Student: This site mixes greasy helical surface with charges of both signs. How can a binder cover the one without leaving the others stranded from water? The target is a DUF1127 domain-containing protein from Kaistia soli DSM 19436.

Target sequence: MRQADYSDPFAGIKALPRLPKLTPISNARMGGAAGLVKFMARTMIEQRSLKGDCTETDLRMAGFTRAEIDTHGMEARQVAMRAVREAA

Starting nanobody: EVQLVESGGGLVQAGGSLRLSCAASGFTISTYFLYWYRQAPGKEREWVAAITLSGSTSYADSVKGRFTISRDNSKNTVYLQMNSLKPEDTAVYYCNVERLLRTGSFETYWGQGTQVTVSS

Tutor: We can take that mutant by mutant, numbering each chain sequentially rather than by an antibody scheme. Every structure and every effect on binding here comes from computation, not experiment. Mutations are always in the nanobody, and the parent sequence is the best design so far.

Student: In CDR2, Thr52 packs on target Ala34 and Glu75 and hydrogen-bonds to that glutamate. Glu107 in CDR3 has no steady contact. Do p.Thr52Asp and p.Glu107Leu together bring about stronger predicted binding?

Tutor: No, predicted binding weakens, and no reliable pose emerges. Aspartate beside target Glu75 would set like charges together, a plausible cause, though the pair hides each mutation's share.

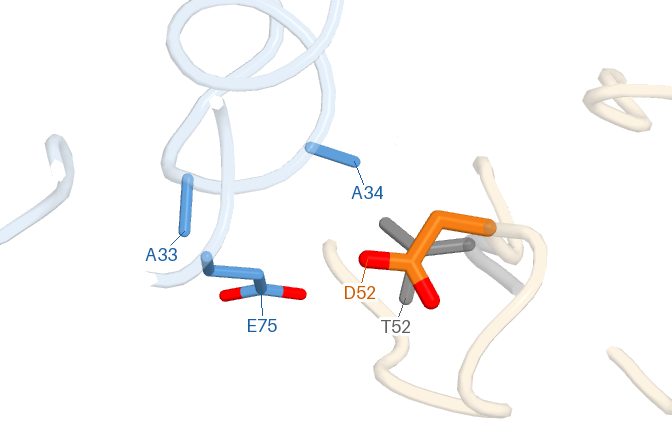
The p.Thr52Asp site with target Ala33, Ala34 and Glu75; close-ups show the old side chain in gray, the new in orange and target residues in blue. Each close-up shows one of several predicted models, with close polar atoms joined by dashes; the discussion ignores those that don't recur across predictions.

Student: Ser54 lies against target Glu75, hydrogen-bonding through both backbone and side chain. Is p.Ser54Arg predicted to be the better binder?

Tutor: No, it is predicted worse, with an uncertain placement. Opposite charges look attractive, but arginine may be too bulky for this turn.

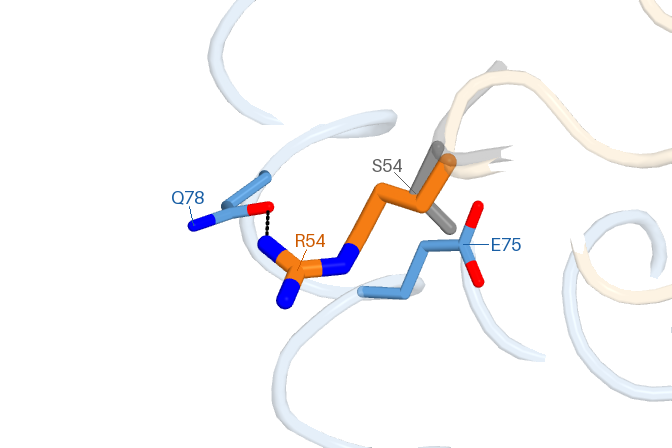
The p.Ser54Arg site with target Glu75 and Gln78.

Student: Tyr35, by CDR1, hydrogen-bonds to target Lys38. Does the modelled p.Tyr35His mutant bind more tightly?

Tutor: No, about as tightly in the model, so the parent sequence stays. The shorter histidine only grazes target Lys38, suggesting that this hydrogen bond contributes little.

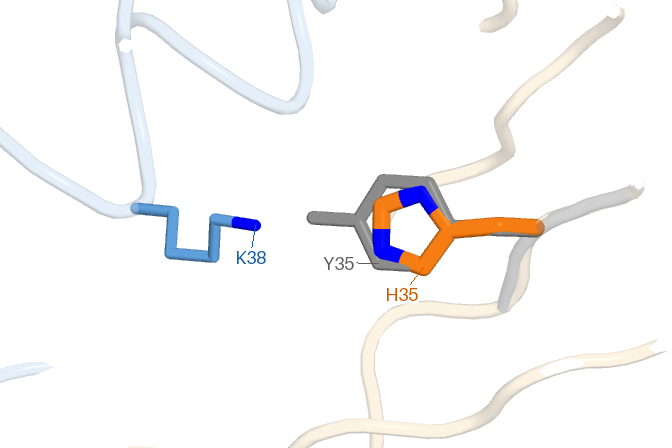
The p.Tyr35His site with target Lys38, the old binder overlaid on the new pose.

Student: Leu53 rests on target Arg82, while Ser58 hydrogen-bonds to the backbone of target Gly31 and packs on Gly32. Is the mutant with p.Leu53Asp and p.Ser58Arg predicted to bind more strongly?

Tutor: No, it appears to bind more weakly, and its pose is unresolved. Arginine may not fit where serine sits so close to the target backbone, but the aspartate could also be responsible.

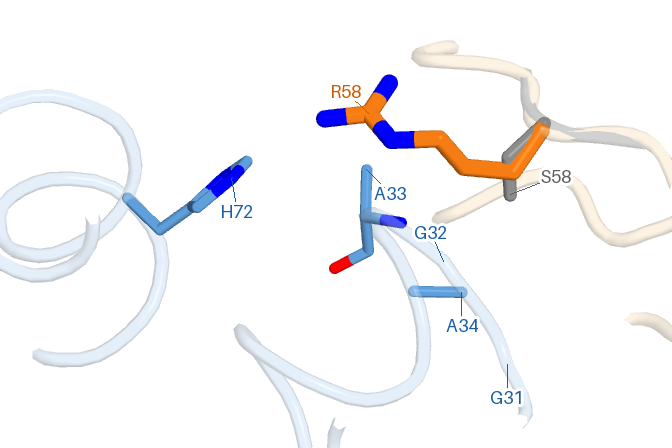
The p.Ser58Arg site with target Gly31, Gly32, Ala33, Ala34 and His72, the mutant overlaid on the earlier pose.

Student: Ser56 only brushes target Glu75. Is p.Ser56Thr favourable or unfavourable for predicted binding?

Tutor: Favourable, and it becomes the parent sequence. Thr56 hydrogen-bonds to target Glu75, and as the pose shifts, Ser58 gains a hydrogen bond to the backbone of target Ala34. Ser54 loses its backbone bond to target Glu75, and Leu100 its packing on target Val79. Threonine's branch may help hold the hydroxyl in position.

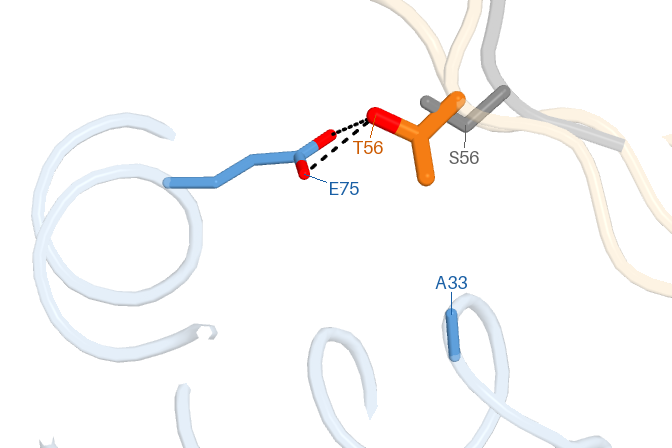
The p.Ser56Thr site with target Ala33 and Glu75.

Student: Leu53 now hardly reaches target Arg82. Is p.Leu53Pro bad news for predicted binding?

Tutor: No, good news: predicted binding rises, and the proline is carried forward. It touches target Arg82 just as lightly, so contacts don't explain the gain. Proline restricts the backbone and might steady the CDR2 turn.

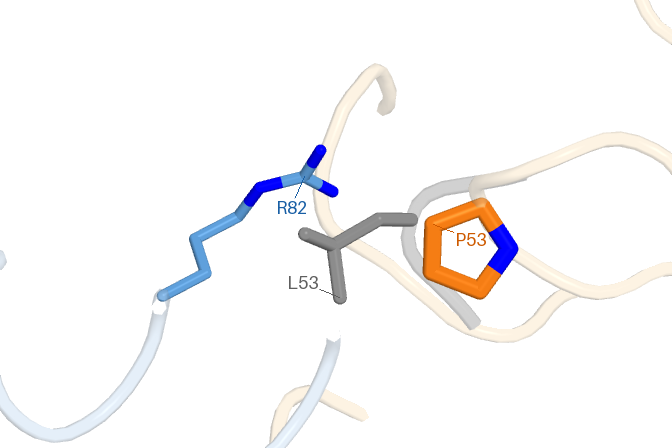
The p.Leu53Pro site with target Arg82.

Student: Phe33 in CDR1 packs on target Val37, Lys38 and Val79. Does p.Phe33Asn strengthen predicted binding?

Tutor: No, predicted binding weakens greatly, and no dependable pose remains. The valines and the lysine's carbon chain form a nonpolar patch that a small polar amide probably cannot cover.

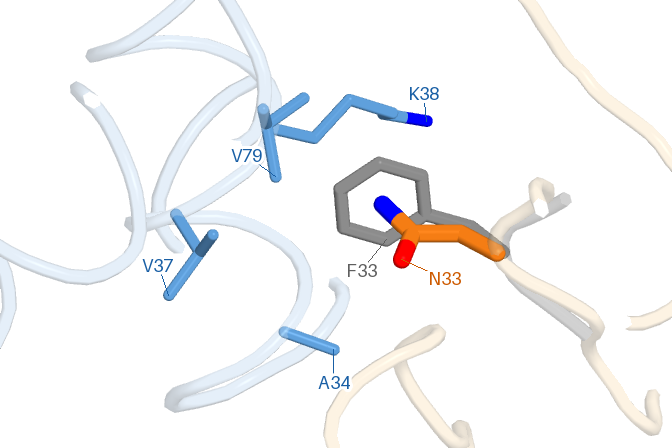
The p.Phe33Asn site with target Ala34, Val37, Lys38 and Val79, the mutant overlaid on the earlier pose.

Student: Ile29 has no steady target contact, and Ser54 still packs on and hydrogen-bonds to target Glu75. Do p.Ile29Leu and p.Ser54Gly give a better predicted binder?

Tutor: Yes, predicted better, and both join the parent sequence. Leu29 makes no steady contact either, and Gly54 only skims target Glu75. The pose shifts, bringing Thr52 onto target Val37 and taking Phe106 off target Phe39. Glycine may ease the turn, consistent with arginine faring worse there, but neither mutation can take the credit alone.

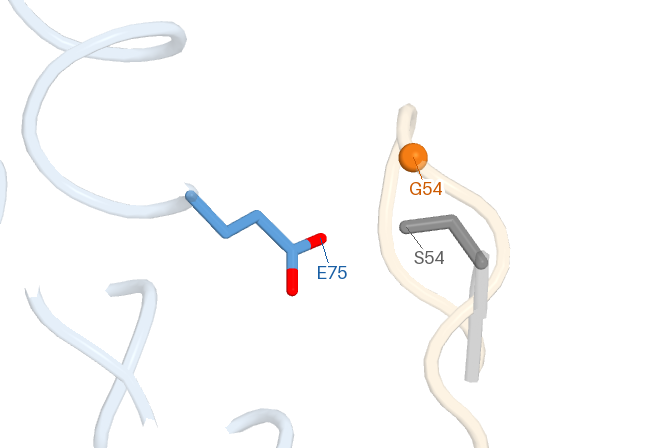
The p.Ser54Gly site with target Glu75.

Student: Thr52 now packs on target Ala34 and Val37 and hydrogen-bonds to Glu75, which Gly55 lightly touches. With p.Thr52Ile and p.Gly55Ala, is the modelled binding tighter?

Tutor: No, it is far less tight in the model. Ile52 packs on all those target residues but cannot make the hydrogen bond, and Ala55 has no steady contact. In the shifted pose, framework Trp47 gains packing on target Gly32, while Ser58 loses its hold on target Gly31 and Gly32. The missing hydroxyl, a strained turn, or both could be responsible.

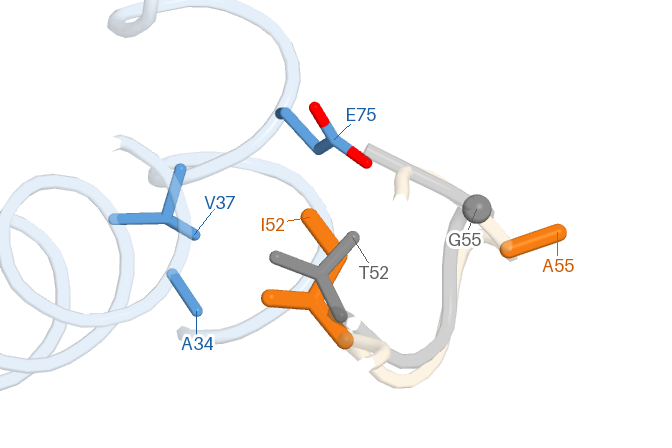
The p.Thr52Ile and p.Gly55Ala sites with target Ala34, Val37 and Glu75.

Student: Gly104 in CDR3 just brushes target Arg42 and Ile45. Is p.Gly104Tyr predicted to bind more strongly?

Tutor: No, it appears to bind more weakly, even though tyrosine packs on target Arg42, Ile45 and Glu46. The added contacts don't account for that. Perhaps the loop needs glycine's backbone freedom.

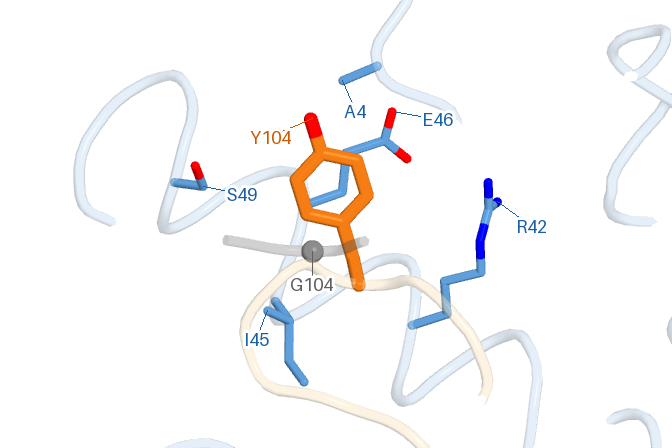
The p.Gly104Tyr site with target Arg42, Ile45 and Glu46.

Student: Back to Phe33, lying on target Val37, Lys38 and Val79. Is p.Phe33Leu predicted to be favourable or unfavourable?

Tutor: Unfavourable. Leucine keeps the packing on target Lys38 but loses both valines. The predicted loss is smaller than with asparagine, which suggests that nonpolar character helps, but that spanning the patch takes the ring's breadth.

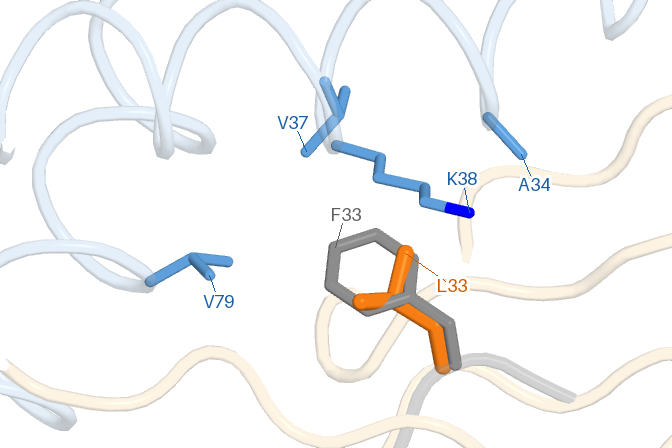
The p.Phe33Leu site with target Ala34, Val37, Lys38 and Val79.

Student: Thr52 still sits on target Ala34 and Val37, bonded to Glu75, and Tyr109 has no steady contact. Are p.Thr52Asp and p.Tyr109Val bad news in the prediction?

Tutor: Yes, predicted binding suffers badly, and the mutant finds no convincing pose. Repulsion from target Glu75 is again plausible, although the valine could contribute.

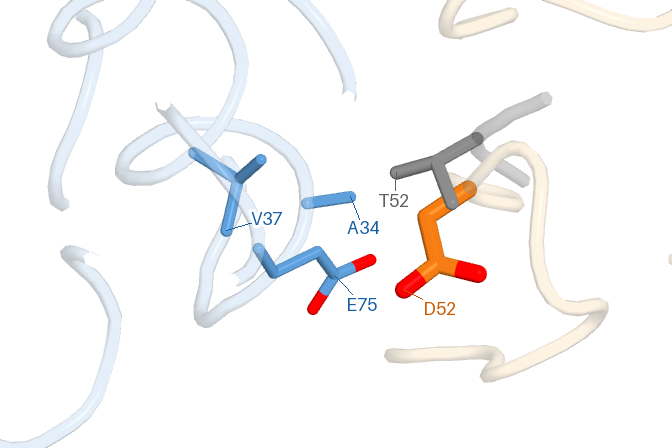
The p.Thr52Asp site with target Ala34, Val37 and Glu75.

Student: Take Tyr109 alone, with no lasting hold on the target. Does p.Tyr109Asn bring about stronger predicted binding?

Tutor: No, predicted binding roughly matches the parent sequence, which stays. Asparagine makes no steady contact either. That tolerance points toward Asp52 as the trouble in the previous mutant, though asparagine is not valine.

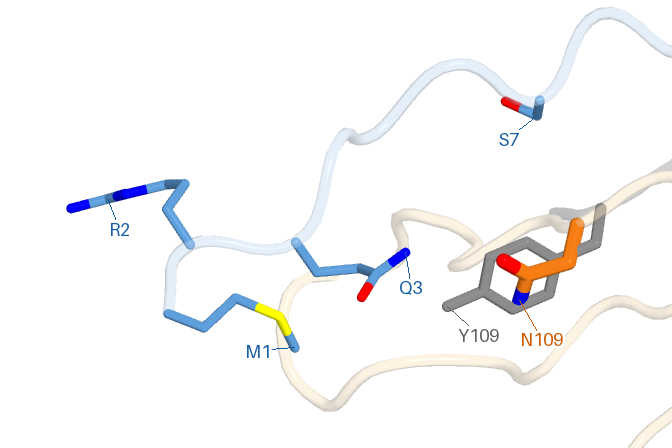
The p.Tyr109Asn site with target Met1, Arg2, Gln3 and Ser7.

Student: Leu101 makes glancing contact with target Ile45 and Ala83. Is p.Leu101Tyr predicted to be the better binder?

Tutor: No, predicted worse. Tyrosine grazes the same residues, plus target Arg2, without packing firmly. Such faint contacts give no clear reason for the decline.

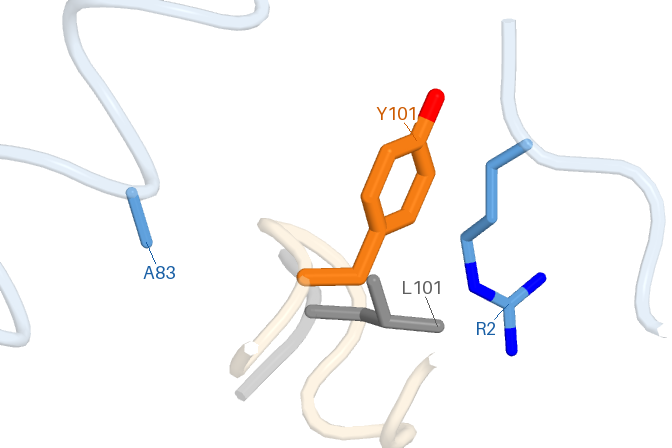
The p.Leu101Tyr site with target Arg2 and Ala83.

Student: In the current parent sequence, Thr56 packs on target Ala33 and hydrogen-bonds to Glu75. Is the reversion p.Thr56Ser expected to bind more tightly?

Tutor: No, less tightly, by prediction. Serine keeps the hydrogen bond but loses the packing on target Ala33. Threonine is thus favoured in both directions, and its methyl group seems to matter beyond what the hydroxyl supplies.

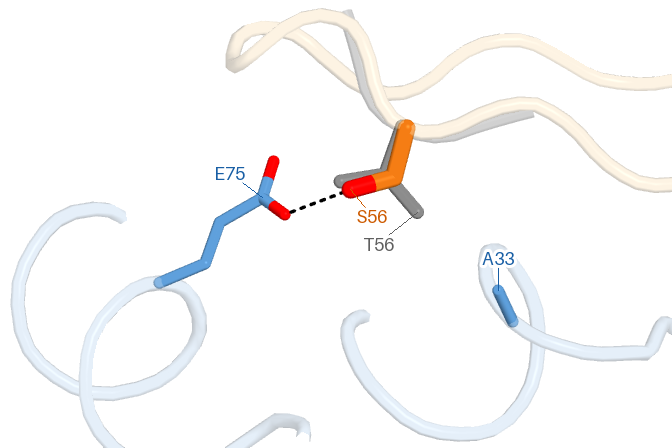
The p.Thr56Ser site with target Ala33 and Glu75.

Student: Glu107 has no steady partner on the target. Is p.Glu107Ser predicted to bind more strongly?

Tutor: No, it appears comparable and is not kept. Serine finds no steady partner either, so the charge seems dispensable. This hints that Asp52 also hurt the first mutant, although that one had leucine here.

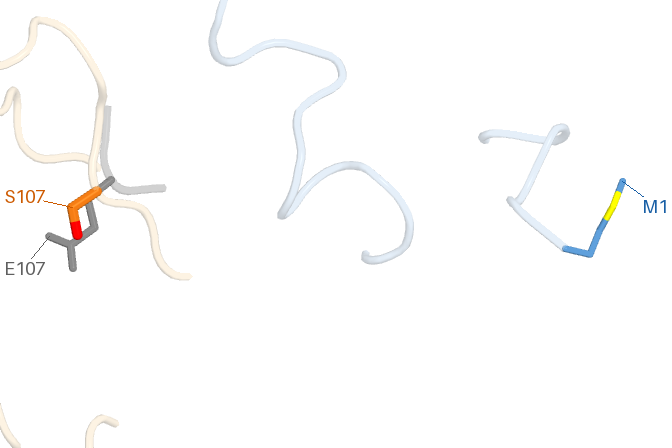
The p.Glu107Ser site with target Met1.

Student: Phe106 packs on target Lys38 and Arg42. Is p.Phe106Trp favourable or unfavourable in the model?

Tutor: Neither; it looks neutral, and phenylalanine stays. Tryptophan keeps the packing on target Lys38 but not Arg42. Arg99 also loses its salt bridge to target Glu86, and Arg102 its packing on target Ala87. The contacts don't show what offsets those losses, and these may simply be minor interactions.

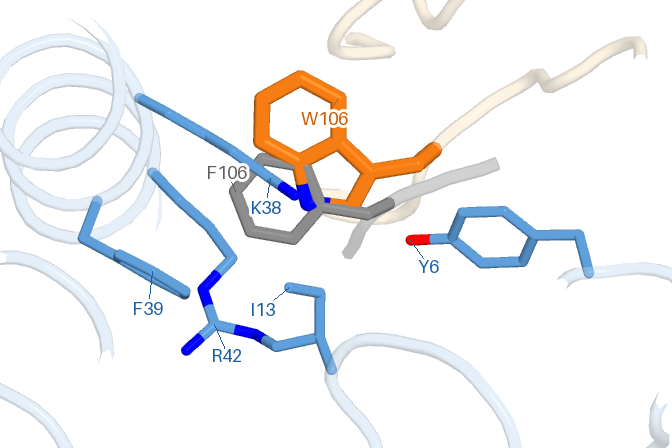
The p.Phe106Trp site with target Lys38, Phe39 and Arg42.

Student: Gly104 remains in light contact with target Arg42 and Ile45. Is p.Gly104Leu bad news for predicted binding?

Tutor: Yes, predicted binding suffers. Leucine packs on target Arg42, Ile45 and Glu46, but the pose shifts: Phe106 gains target Phe39, while Leu100 loses the packing on target Val79 that it has regained in the parent sequence. Since tyrosine also fares worse, bulk here probably disturbs how CDR3 sits.

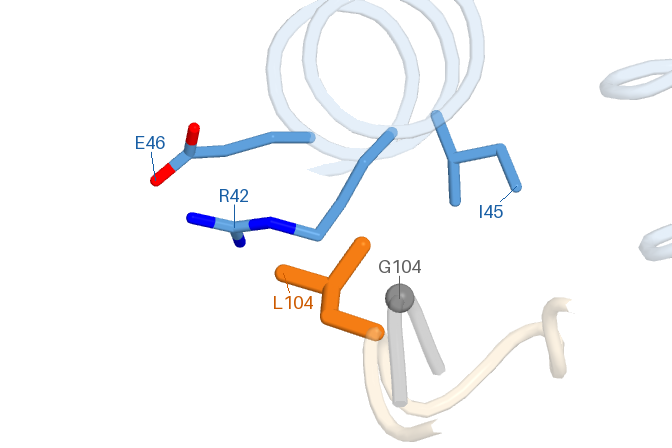
The p.Gly104Leu site with target Arg42, Ile45 and Glu46.

Student: Which design comes out best overall?

Tutor: The one carrying p.Ile29Leu, p.Leu53Pro, p.Ser54Gly and p.Ser56Thr. It is predicted to bind far better than the starting nanobody, with moderate confidence in the modelled interface.

Final sequence: EVQLVESGGGLVQAGGSLRLSCAASGFTLSTYFLYWYRQAPGKEREWVAAITPGGTTSYADSVKGRFTISRDNSKNTVYLQMNSLKPEDTAVYYCNVERLLRTGSFETYWGQGTQVTVSS

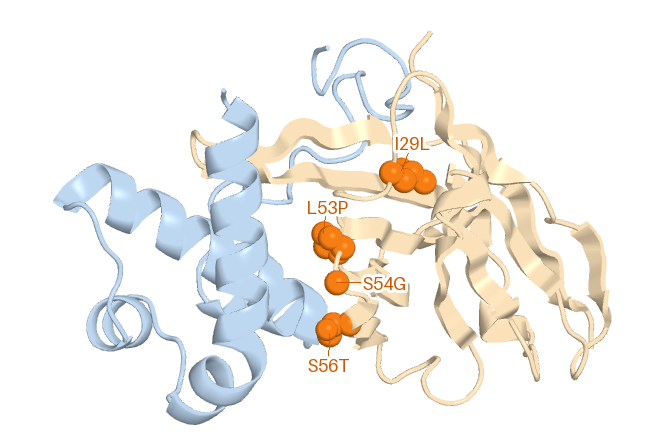
The whole final complex, with the target in pale blue, the binder in pale orange and side chains that differ from the start as orange spheres.

Student: So what does this target want from a binder?

Tutor: The predictions favour a broad aromatic ring at binder position 33, over target Val37, Lys38 and Val79. Around target Glu75, they favour threonines at 52 and 56, each offering a hydrogen bond along with nonpolar packing, on target Ala34 and Val37 for Thr52 and on target Ala33 for Thr56. The evidence is cleaner for 56, since 52 changes only in pairs. Between them, proline is favoured at 53, and glycine at 54 in company with Leu29. Beyond them, the small Ser58 bonds to the target backbone at Gly31 and Ala34.

In CDR3, Leu100 covers target Ala41, Arg42, Ile45, Val79 and Ala83, while Glu98 and Arg99 form salt bridges with target Lys38 and Glu86. No mutant changes those binder residues, so their value is inferred from the model alone. Position 106 accepts phenylalanine or tryptophan against target Lys38, and 35, 107 and 109 each tolerate a polar replacement.

The predictions argue against a smaller side chain at 33, arginine at 54, tyrosine at 101, bulk at 104 and, less directly, a negative charge or a lost hydroxyl at 52. They favour a compact CDR2 fitted closely to the target over larger side chains that merely add contact.